# A nanobody against a NUDIX domain-containing protein from Halobacteria

Target sequence: MAGTDDAAETNDDAIRVTARGVVTREEDDGRRGDGDSDEELLVERERDPAGEAFYRPLGGGVEFGEHSRDALRREFREELGVELAAISSLGTYEDVFTVAGETQHEVWRLYEADIAASWPYEEDAFTATEPETGEEIACVWKSVGELEGDGETFYPAAALSDL

Starting nanobody, numbered sequentially rather than by an antibody scheme: QVQLQESGGGLVQAGGSLRLSCAASGSLYDNYVLTWYRQAPGKQREWVATMVLSGTKKYASSVEGRFTLSRDNAKNTVYLQMNSLKPEDTAVYYCNLDTSTDDYWGQGTQVTVSS

Co-folded model of the target and the binder:
Amino acid sequence: MAGTDDAAETNDDAIRVTARGVVTREEDDGRRGDGDSDEELLVERERDPAGEAFYRPLGGGVEFGEHSRDALRREFREELGVELAAISSLGTYEDVFTVAGETQHEVWRLYEADIAASWPYEEDAFTATEPETGEEIACVWKSVGELEGDGETFYPAAALSDL
Amino acid sequence: QVQLQESGGGLVQAGGSLRLSCAASGSLYDNYVLTWYRQAPGKQREWVATMVLSGTKKYASSVEGRFTLSRDNAKNTVYLQMNSLKPEDTAVYYCNLDTSTDDYWGQGTQVTVSS
Repeated sequence: MAGTDDAAETNDDAIRVTARGVVTREEDDGRRGDGDSDEELLVERERDPAGEAFYRPLGGGVEFGEHSRDALRREFREELGVELAAISSLGTYEDVFTVAGETQHEVWRLYEADIAASWPYEEDAFTATEPETGEEIACVWKSVGELEGDGETFYPAAALSDL
Repeated sequence: QVQLQESGGGLVQAGGSLRLSCAASGSLYDNYVLTWYRQAPGKQREWVATMVLSGTKKYASSVEGRFTLSRDNAKNTVYLQMNSLKPEDTAVYYCNLDTSTDDYWGQGTQVTVSS
């Protein structure tokens, strides 16, 4: 425990592990006209402290003693009231970054998954709710091309090229 | 290691019924989800129905009211009772078992509904 005597500088560092579900749907061919990989990803739209939008797959933190697949199911149940099926690993990503002056260390466990409900696939946008805070989570369908566009930010960024 | 075997498919007239079975061999975990999918030729696979260990059952809107999930824990088998069958229900039906650590697929059983 090497640190200063000042408790306010803290040694409360933790590596956060999250499970995120990449849920896809097929977009209508006629709209785009290219006809092949017109798949859209379900993403949540968030804002950083500067007010700029960024996107990530739905999911959340893995709790101690919980398998990451089970965390993924729990997060979708909590936020959307839906069950997941056909969960398949896409890989693990890691980043060290800064939010509001604090170093964050995050490991993303990404999964492909289906939602076992029809309604999310039938809406172009909808709102989920974090049950503990009541915070609304904006959910939208976006293609990889849209997420790579100017001014758009997707986390984890390295996963986007693998999708 | 789990292996899944679907059975109970066949040819049936519109308005008829079939019961599909998905039998699991090997060890099952407490946290599992069993899902039926179907795939018609030239189409993407389609979610049909899902059962979780708690007993919660969810159905696609196209089959709700006509299809019913049930299970026999002594036989490690989940059933899909399909009533009031329509020609658009024609497909290969697959079961998927999703556990805490892995997912598993069966090989499929053909359902054909004649008009």

Every structure and effect described here was computed, and none was measured.

## CDR3 and the neighboring CDR1

The first step looked at glutamate in place of Ser100 in the binder's CDR3, and the prediction was much weaker binding. Serine had rested against target His67 and hydrogen-bonded to target Asp70. The variant could not be placed reliably, plausibly because a longer, acidic side chain could not reproduce that bond. The starting design remained the parent, the best design so far.

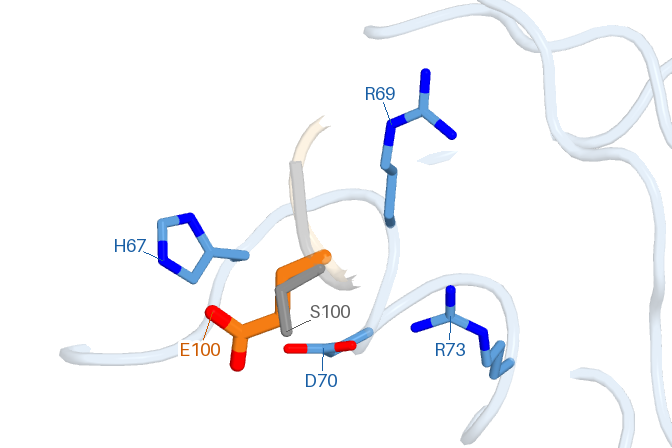
Glutamate (orange) in place of Ser100 (gray), overlaid on the parent's pose, with target His67, Arg69, Asp70 and Arg73 in blue. In every panel, a dashed line is a polar contact in that particular model; only those that persist from model to model count as bonds in the text.

What was modeled next was glutamate in place of Asp103 in CDR3, and it appeared to impair binding severely. Aspartate had only grazed target Arg69, Ile87 and Ser88. Such light contacts did not explain why one extra methylene left no dependable pose.

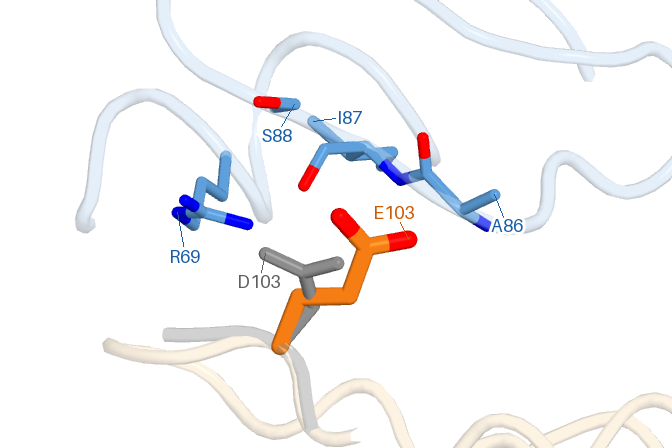
Glutamate in place of Asp103, overlaid on the parent's pose near target Arg69, Ile87 and Ser88.

Model output for aspartate in place of Asn31 in CDR1 was essentially unaltered binding. Asparagine's hydrogen bond to target Asp70 vanished with no lasting contact to replace it, so that bond seemed dispensable. The parent was kept.

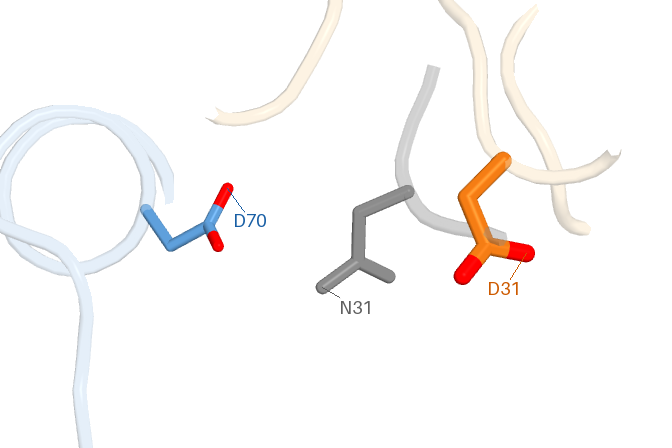
Aspartate in place of Asn31, with target Asp70.

With aspartate in place of Asn31 and glycine in place of Thr99, predicted affinity sank far below the parent's. The old residues had hydrogen-bonded to target Asp70 and, through the backbone, Arg73, respectively; the variant had no reliable placement. Since Asp31 alone was tolerated, glycine may have loosened CDR3, though it was not tested separately.

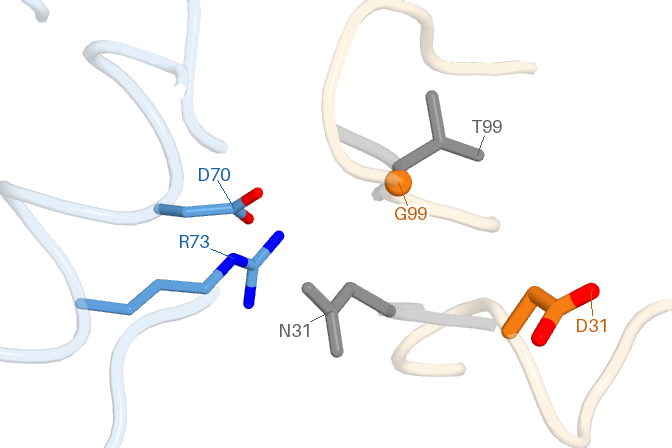
Glycine in place of Thr99 and aspartate in place of Asn31, with target Asp70 and Arg73.

## The margins of CDR2 and CDR1

This step looked at serine in place of Leu53 in CDR2, and the prediction was much stronger binding. Neither residue contacted the target consistently, but binder Asn96 gained a hydrogen bond to the backbone of target Ala86. The benefit was presumably indirect, perhaps through how the loops settled. Ser53 was carried forward.

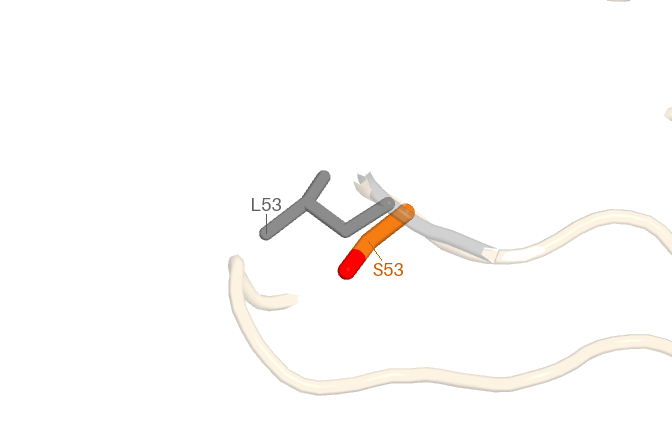
Serine in place of Leu53, with no target residue near enough to draw.

Tryptophan in place of Tyr32 in CDR1 was modeled, and it appeared to enhance binding. Neither aromatic side chain held a lasting contact with the target, so the contacts offered no explanation. Trp32 joined the parent.

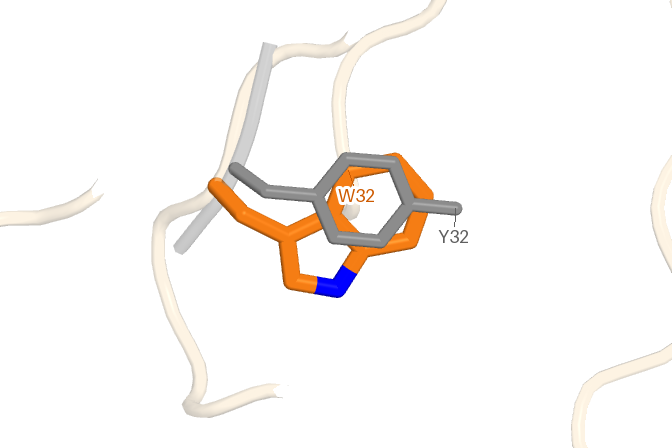
Tryptophan in place of Tyr32, with no target residue within drawing range.

## The target's loops around Ala86 and Ala116

Model output for phenylalanine in place of Asp98 with serine in place of Thr101 was greatly impaired binding. In this parent, Asp98 lay against target Ala86 and Ile87 and hydrogen-bonded to their backbone, while Thr101 touched target His67 and made a backbone hydrogen bond to target Arg69. No trustworthy pose remained. A phenyl ring cannot replace a carboxylate's hydrogen bonds, a plausible cause, but neither mutation was isolated.

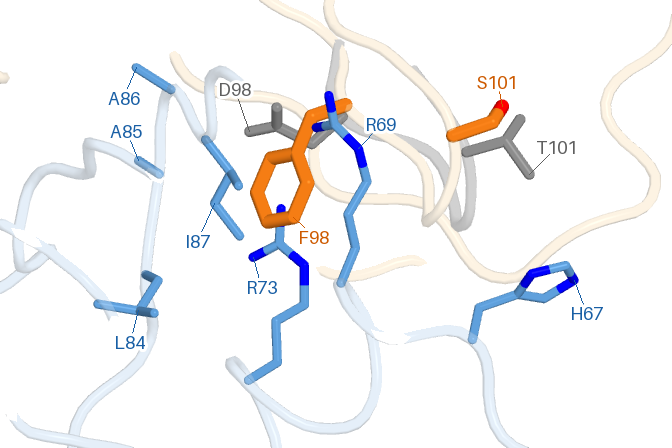
Phenylalanine in place of Asp98 and serine in place of Thr101, overlaid on the parent's pose near target His67, Arg69, Ala86 and Ile87.

With threonine in place of Lys58 and serine in place of Asp103, predicted affinity rose above the parent's. In CDR2, position 58 traded contact with target Glu83 for a hydrogen bond to the backbone of target Ala116. Asp103 had by now formed a salt bridge with target Arg69, whereas serine only brushed that area. Binder Asn31 also gained a backbone hydrogen bond to target Arg73. The new bonds may have outweighed the lost charge pair, and both mutations were carried forward with their shares unresolved.

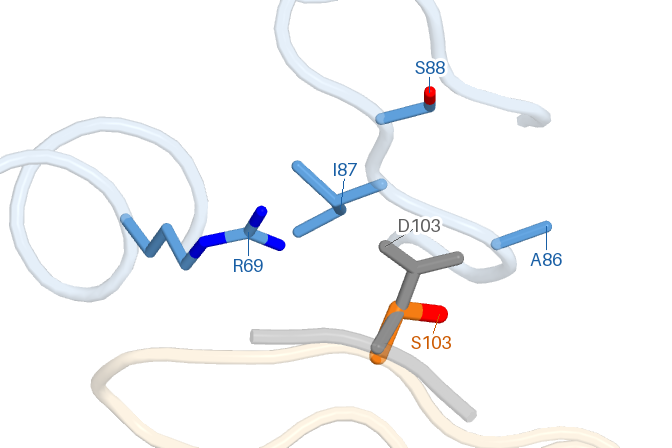
Serine in place of Asp103, with target Arg69, Ala86, Ile87 and Ser88.

The next step looked at tyrosine in place of Asn31 with isoleucine in place of Asp98, and the prediction was much weaker binding. The nanobody shifted, losing the bonds from Asn31 to target Arg73 and from Asp98 to target Ala86 and Ile87. Tyr31 merely skimmed target Ala128, as Ile98 did target Arg77 and Gly81. Binder Ser61 and Thr101 also lost their backbone bonds. Both pairs that removed Asp98 had now fared badly, suggesting, without proving, that it was an anchor.

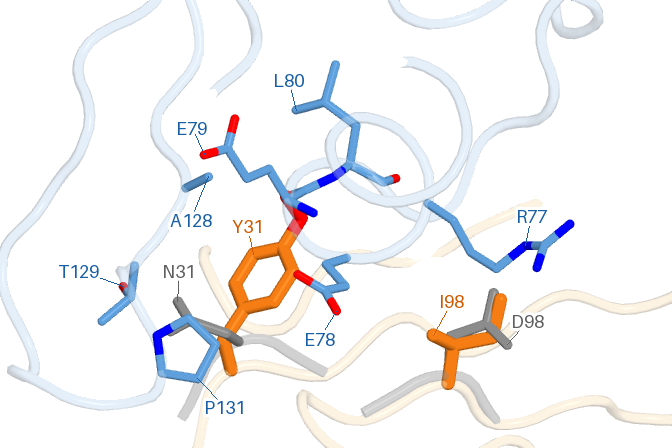
Isoleucine in place of Asp98 and tyrosine in place of Asn31, with the parent overlaid on the new pose near target Arg77 and Ala128.

## CDR2 and CDR1 beside target Glu83 and Arg73

What was modeled here was asparagine in place of Val52 in CDR2, and it appeared to leave binding unaffected. Asparagine kept valine's contact with target Glu83 and added a hydrogen bond to it, while binder Asn31 bonded to target Asp70. Polar groups give up water to pair with each other, which may have canceled the gain. Val52 stayed.

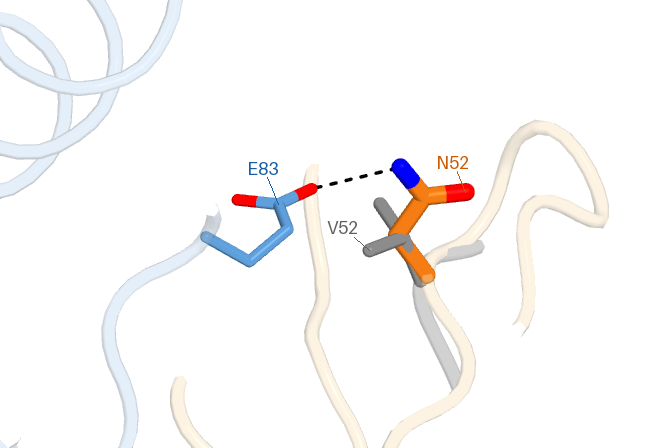
Asparagine in place of Val52, with target Glu83.

Model output for aspartate in place of Asn31 with tyrosine in place of Val33 was little change in binding. Tyr33 leaned on target Arg73, as valine had, and hydrogen-bonded to target Arg77, while position 31 lost its bond. Binder Ser61 gained a bond to target Glu122, and Asp98 formed salt bridges with target Arg69 and Arg73. However, Asp98 no longer nestled against target Ile87, and Thr101 lost its bond to target Arg69. Gains and losses seemingly balanced, and neither mutation was kept.

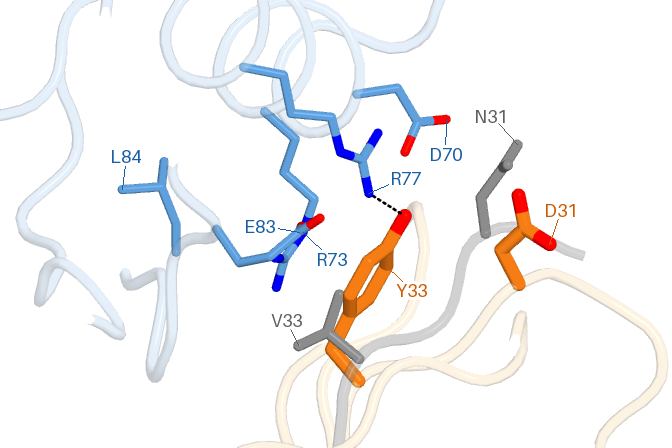
Tyrosine in place of Val33 and aspartate in place of Asn31, with target Asp70, Arg73 and Arg77.

## The target's helices at Asp70 and Ser118

With aspartate in place of Ser100, predicted affinity sank below the parent's. Contact with target His67 survived, but the hydrogen bond to target Asp70 gave way to two negative charges side by side. That exchange probably cost more than a new salt bridge from binder Asp98 to target Arg69 returned.

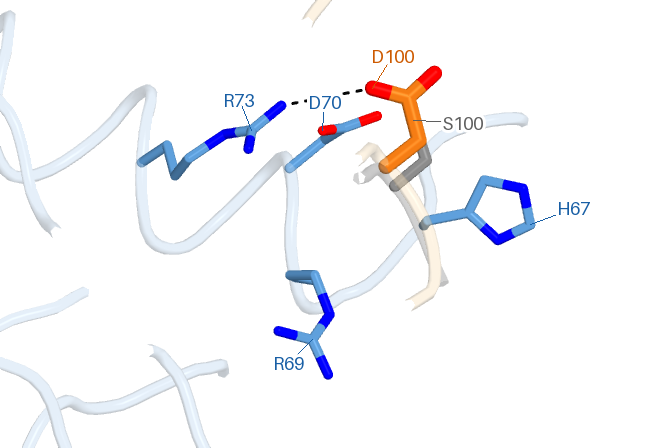
Aspartate in place of Ser100, with target His67, Arg69, Asp70 and Arg73.

This step looked at glycine in place of Asn31 with lysine in place of Tyr59, and the prediction was roughly unchanged binding. The backbone bond from position 31 to target Arg73 faded to a light touch, and CDR2 position 59 lost its faint contact with target Ser118. Neither original side chain seemed essential, but the parent stood.

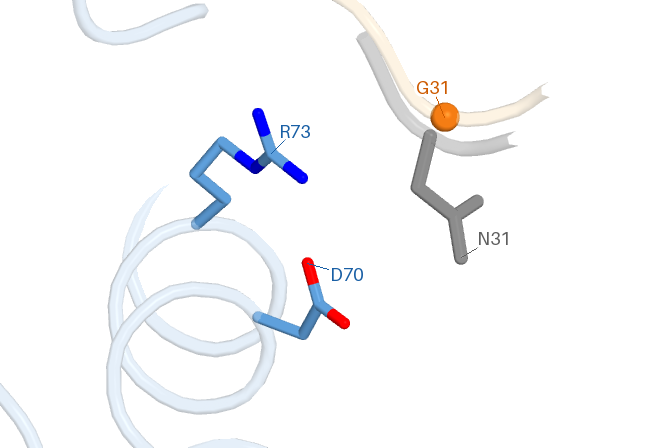
Glycine in place of Asn31, with target Asp70 and Arg73.

Leucine in place of Ser100 was modeled, and it appeared to impair binding greatly. Leucine kept neither of serine's contacts with target His67 and Asp70. The losses spread to the hydrogen bonds from binder Asn31 to target Arg73 and binder Gln44 to target Glu26, and to Asp98's packing against target Ala86. Because leucine is uncharged, repulsion alone could not explain this position's sensitivity.

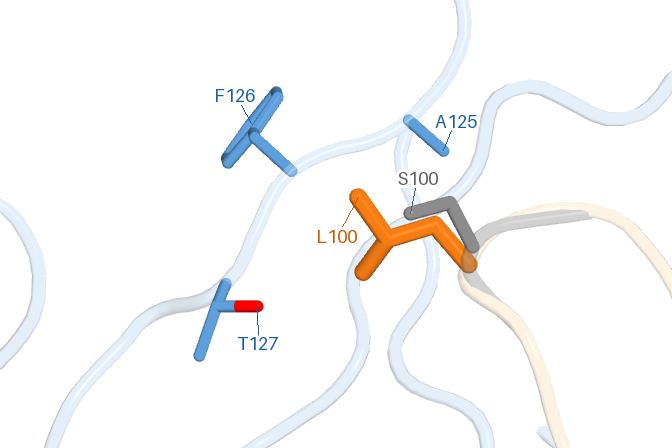
Leucine in place of Ser100, with the parent overlaid on the new pose near target Ala125, Phe126 and Thr127.

Model output for asparagine in place of Asp102 in CDR3 was about the same binding. Both residues only grazed target Arg69, so the negative charge apparently contributed little. The mutation was not retained.

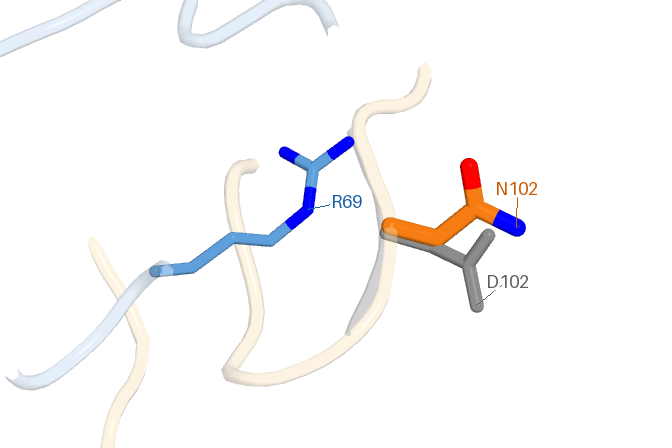
Asparagine in place of Asp102, with target Arg69.

With tyrosine in place of Thr101, predicted affinity stayed level with the parent's. Tyrosine preserved the contact with target His67 and the backbone bond to target Arg69, which also gained a salt bridge from binder Asp102. A main-chain bond can survive a change of side chain, which may explain the tolerance. Thr101 stayed.

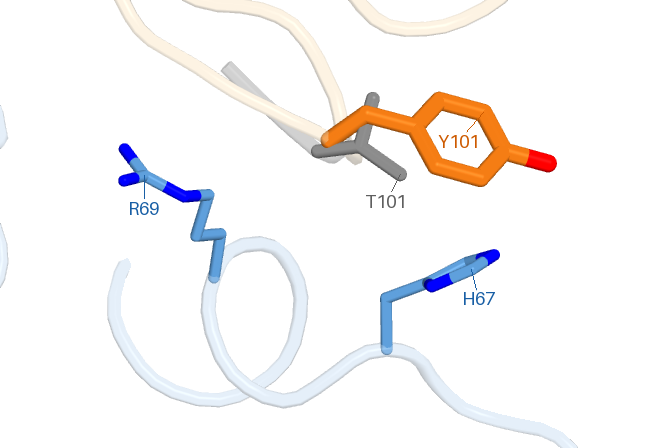
Tyrosine in place of Thr101, with target His67 and Arg69.

Another step looked at leucine in place of Tyr59, and the prediction was no appreciable change in binding. The slight touch on target Ser118 disappeared, and binder Ser61 gained a hydrogen bond to target Glu122. Position 59 again seemed peripheral, and the parent was kept.

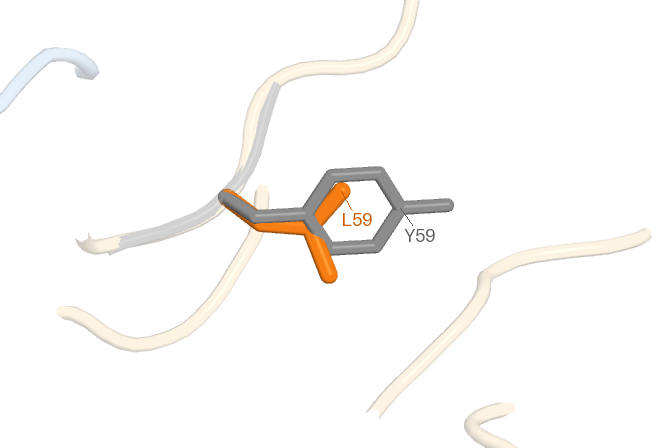
Leucine in place of Tyr59, with no target residue close enough to show.

What was modeled in this case was tryptophan in place of Ser100, and it appeared to impair binding severely. Tryptophan lay against target His67 but lacked the bond to target Asp70, and binder Thr101 lost its own contact with that histidine. Together, the substitutions at position 100 suggested a need for serine's small size and hydroxyl.

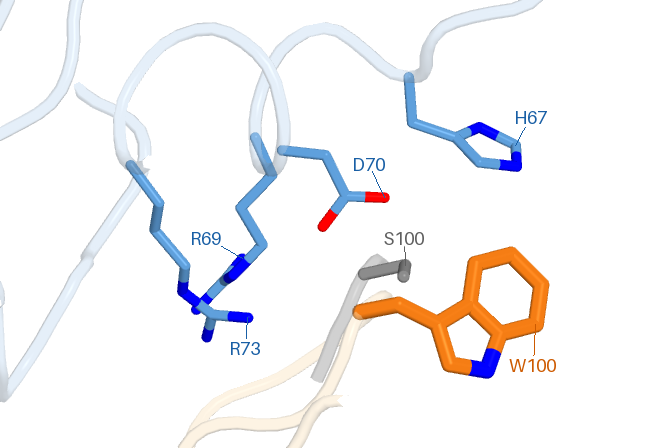
Tryptophan in place of Ser100, with target His67, Arg69, Asp70 and Arg73.

## The whole interface

The best design carried Trp32, Ser53, Thr58 and Ser103. It was predicted to bind far better than the start, with a confidently modeled interface.

Final sequence: QVQLQESGGGLVQAGGSLRLSCAASGSLYDNWVLTWYRQAPGKQREWVATMVSSGTKTYASSVEGRFTLSRDNAKNTVYLQMNSLKPEDTAVYYCNLDTSTDSYWGQGTQVTVSS

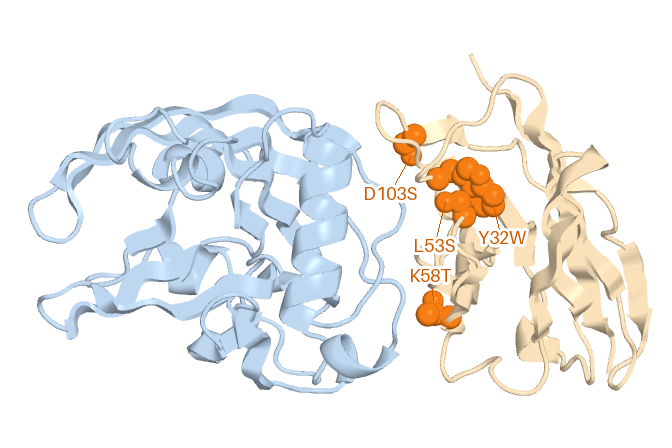
The final complex, with the target pale blue, the binder pale orange and side chains that differ from the start as orange spheres.

The predictions favored a CDR3 with small polar side chains at key points: Ser100 bonding to target Asp70, and Asn96 and Asp98 bonding to the target backbone around Ala86 and Ile87. Binder Thr99 and Thr101 added backbone bonds to target Arg73 and Arg69, with tyrosine also tolerated at 101.

The favored design also covered target Ala85, Ala86, Ala116 and Ala117 with binder Thr35, Thr50 and the framework aromatics Tyr37, Trp47 and Trp105. Binder Tyr37, Gln44 and Ser61 supplied hydrogen bonds to target Asp114, Glu26 and Ser118. None of these positions was varied. The predicted gains came from serine at 53 and tryptophan at 32, both without lasting target contact, and from threonine at 58 paired with serine at 103.

The predictions disfavored acidic or bulky residues at 100, glutamate at 103, and the pairs containing glycine at 99 or a hydrophobic residue at 98. Positions 31, 52, 59 and 102 allowed some latitude, but extra hydrogen bonds or salt bridges did not reliably raise predicted affinity.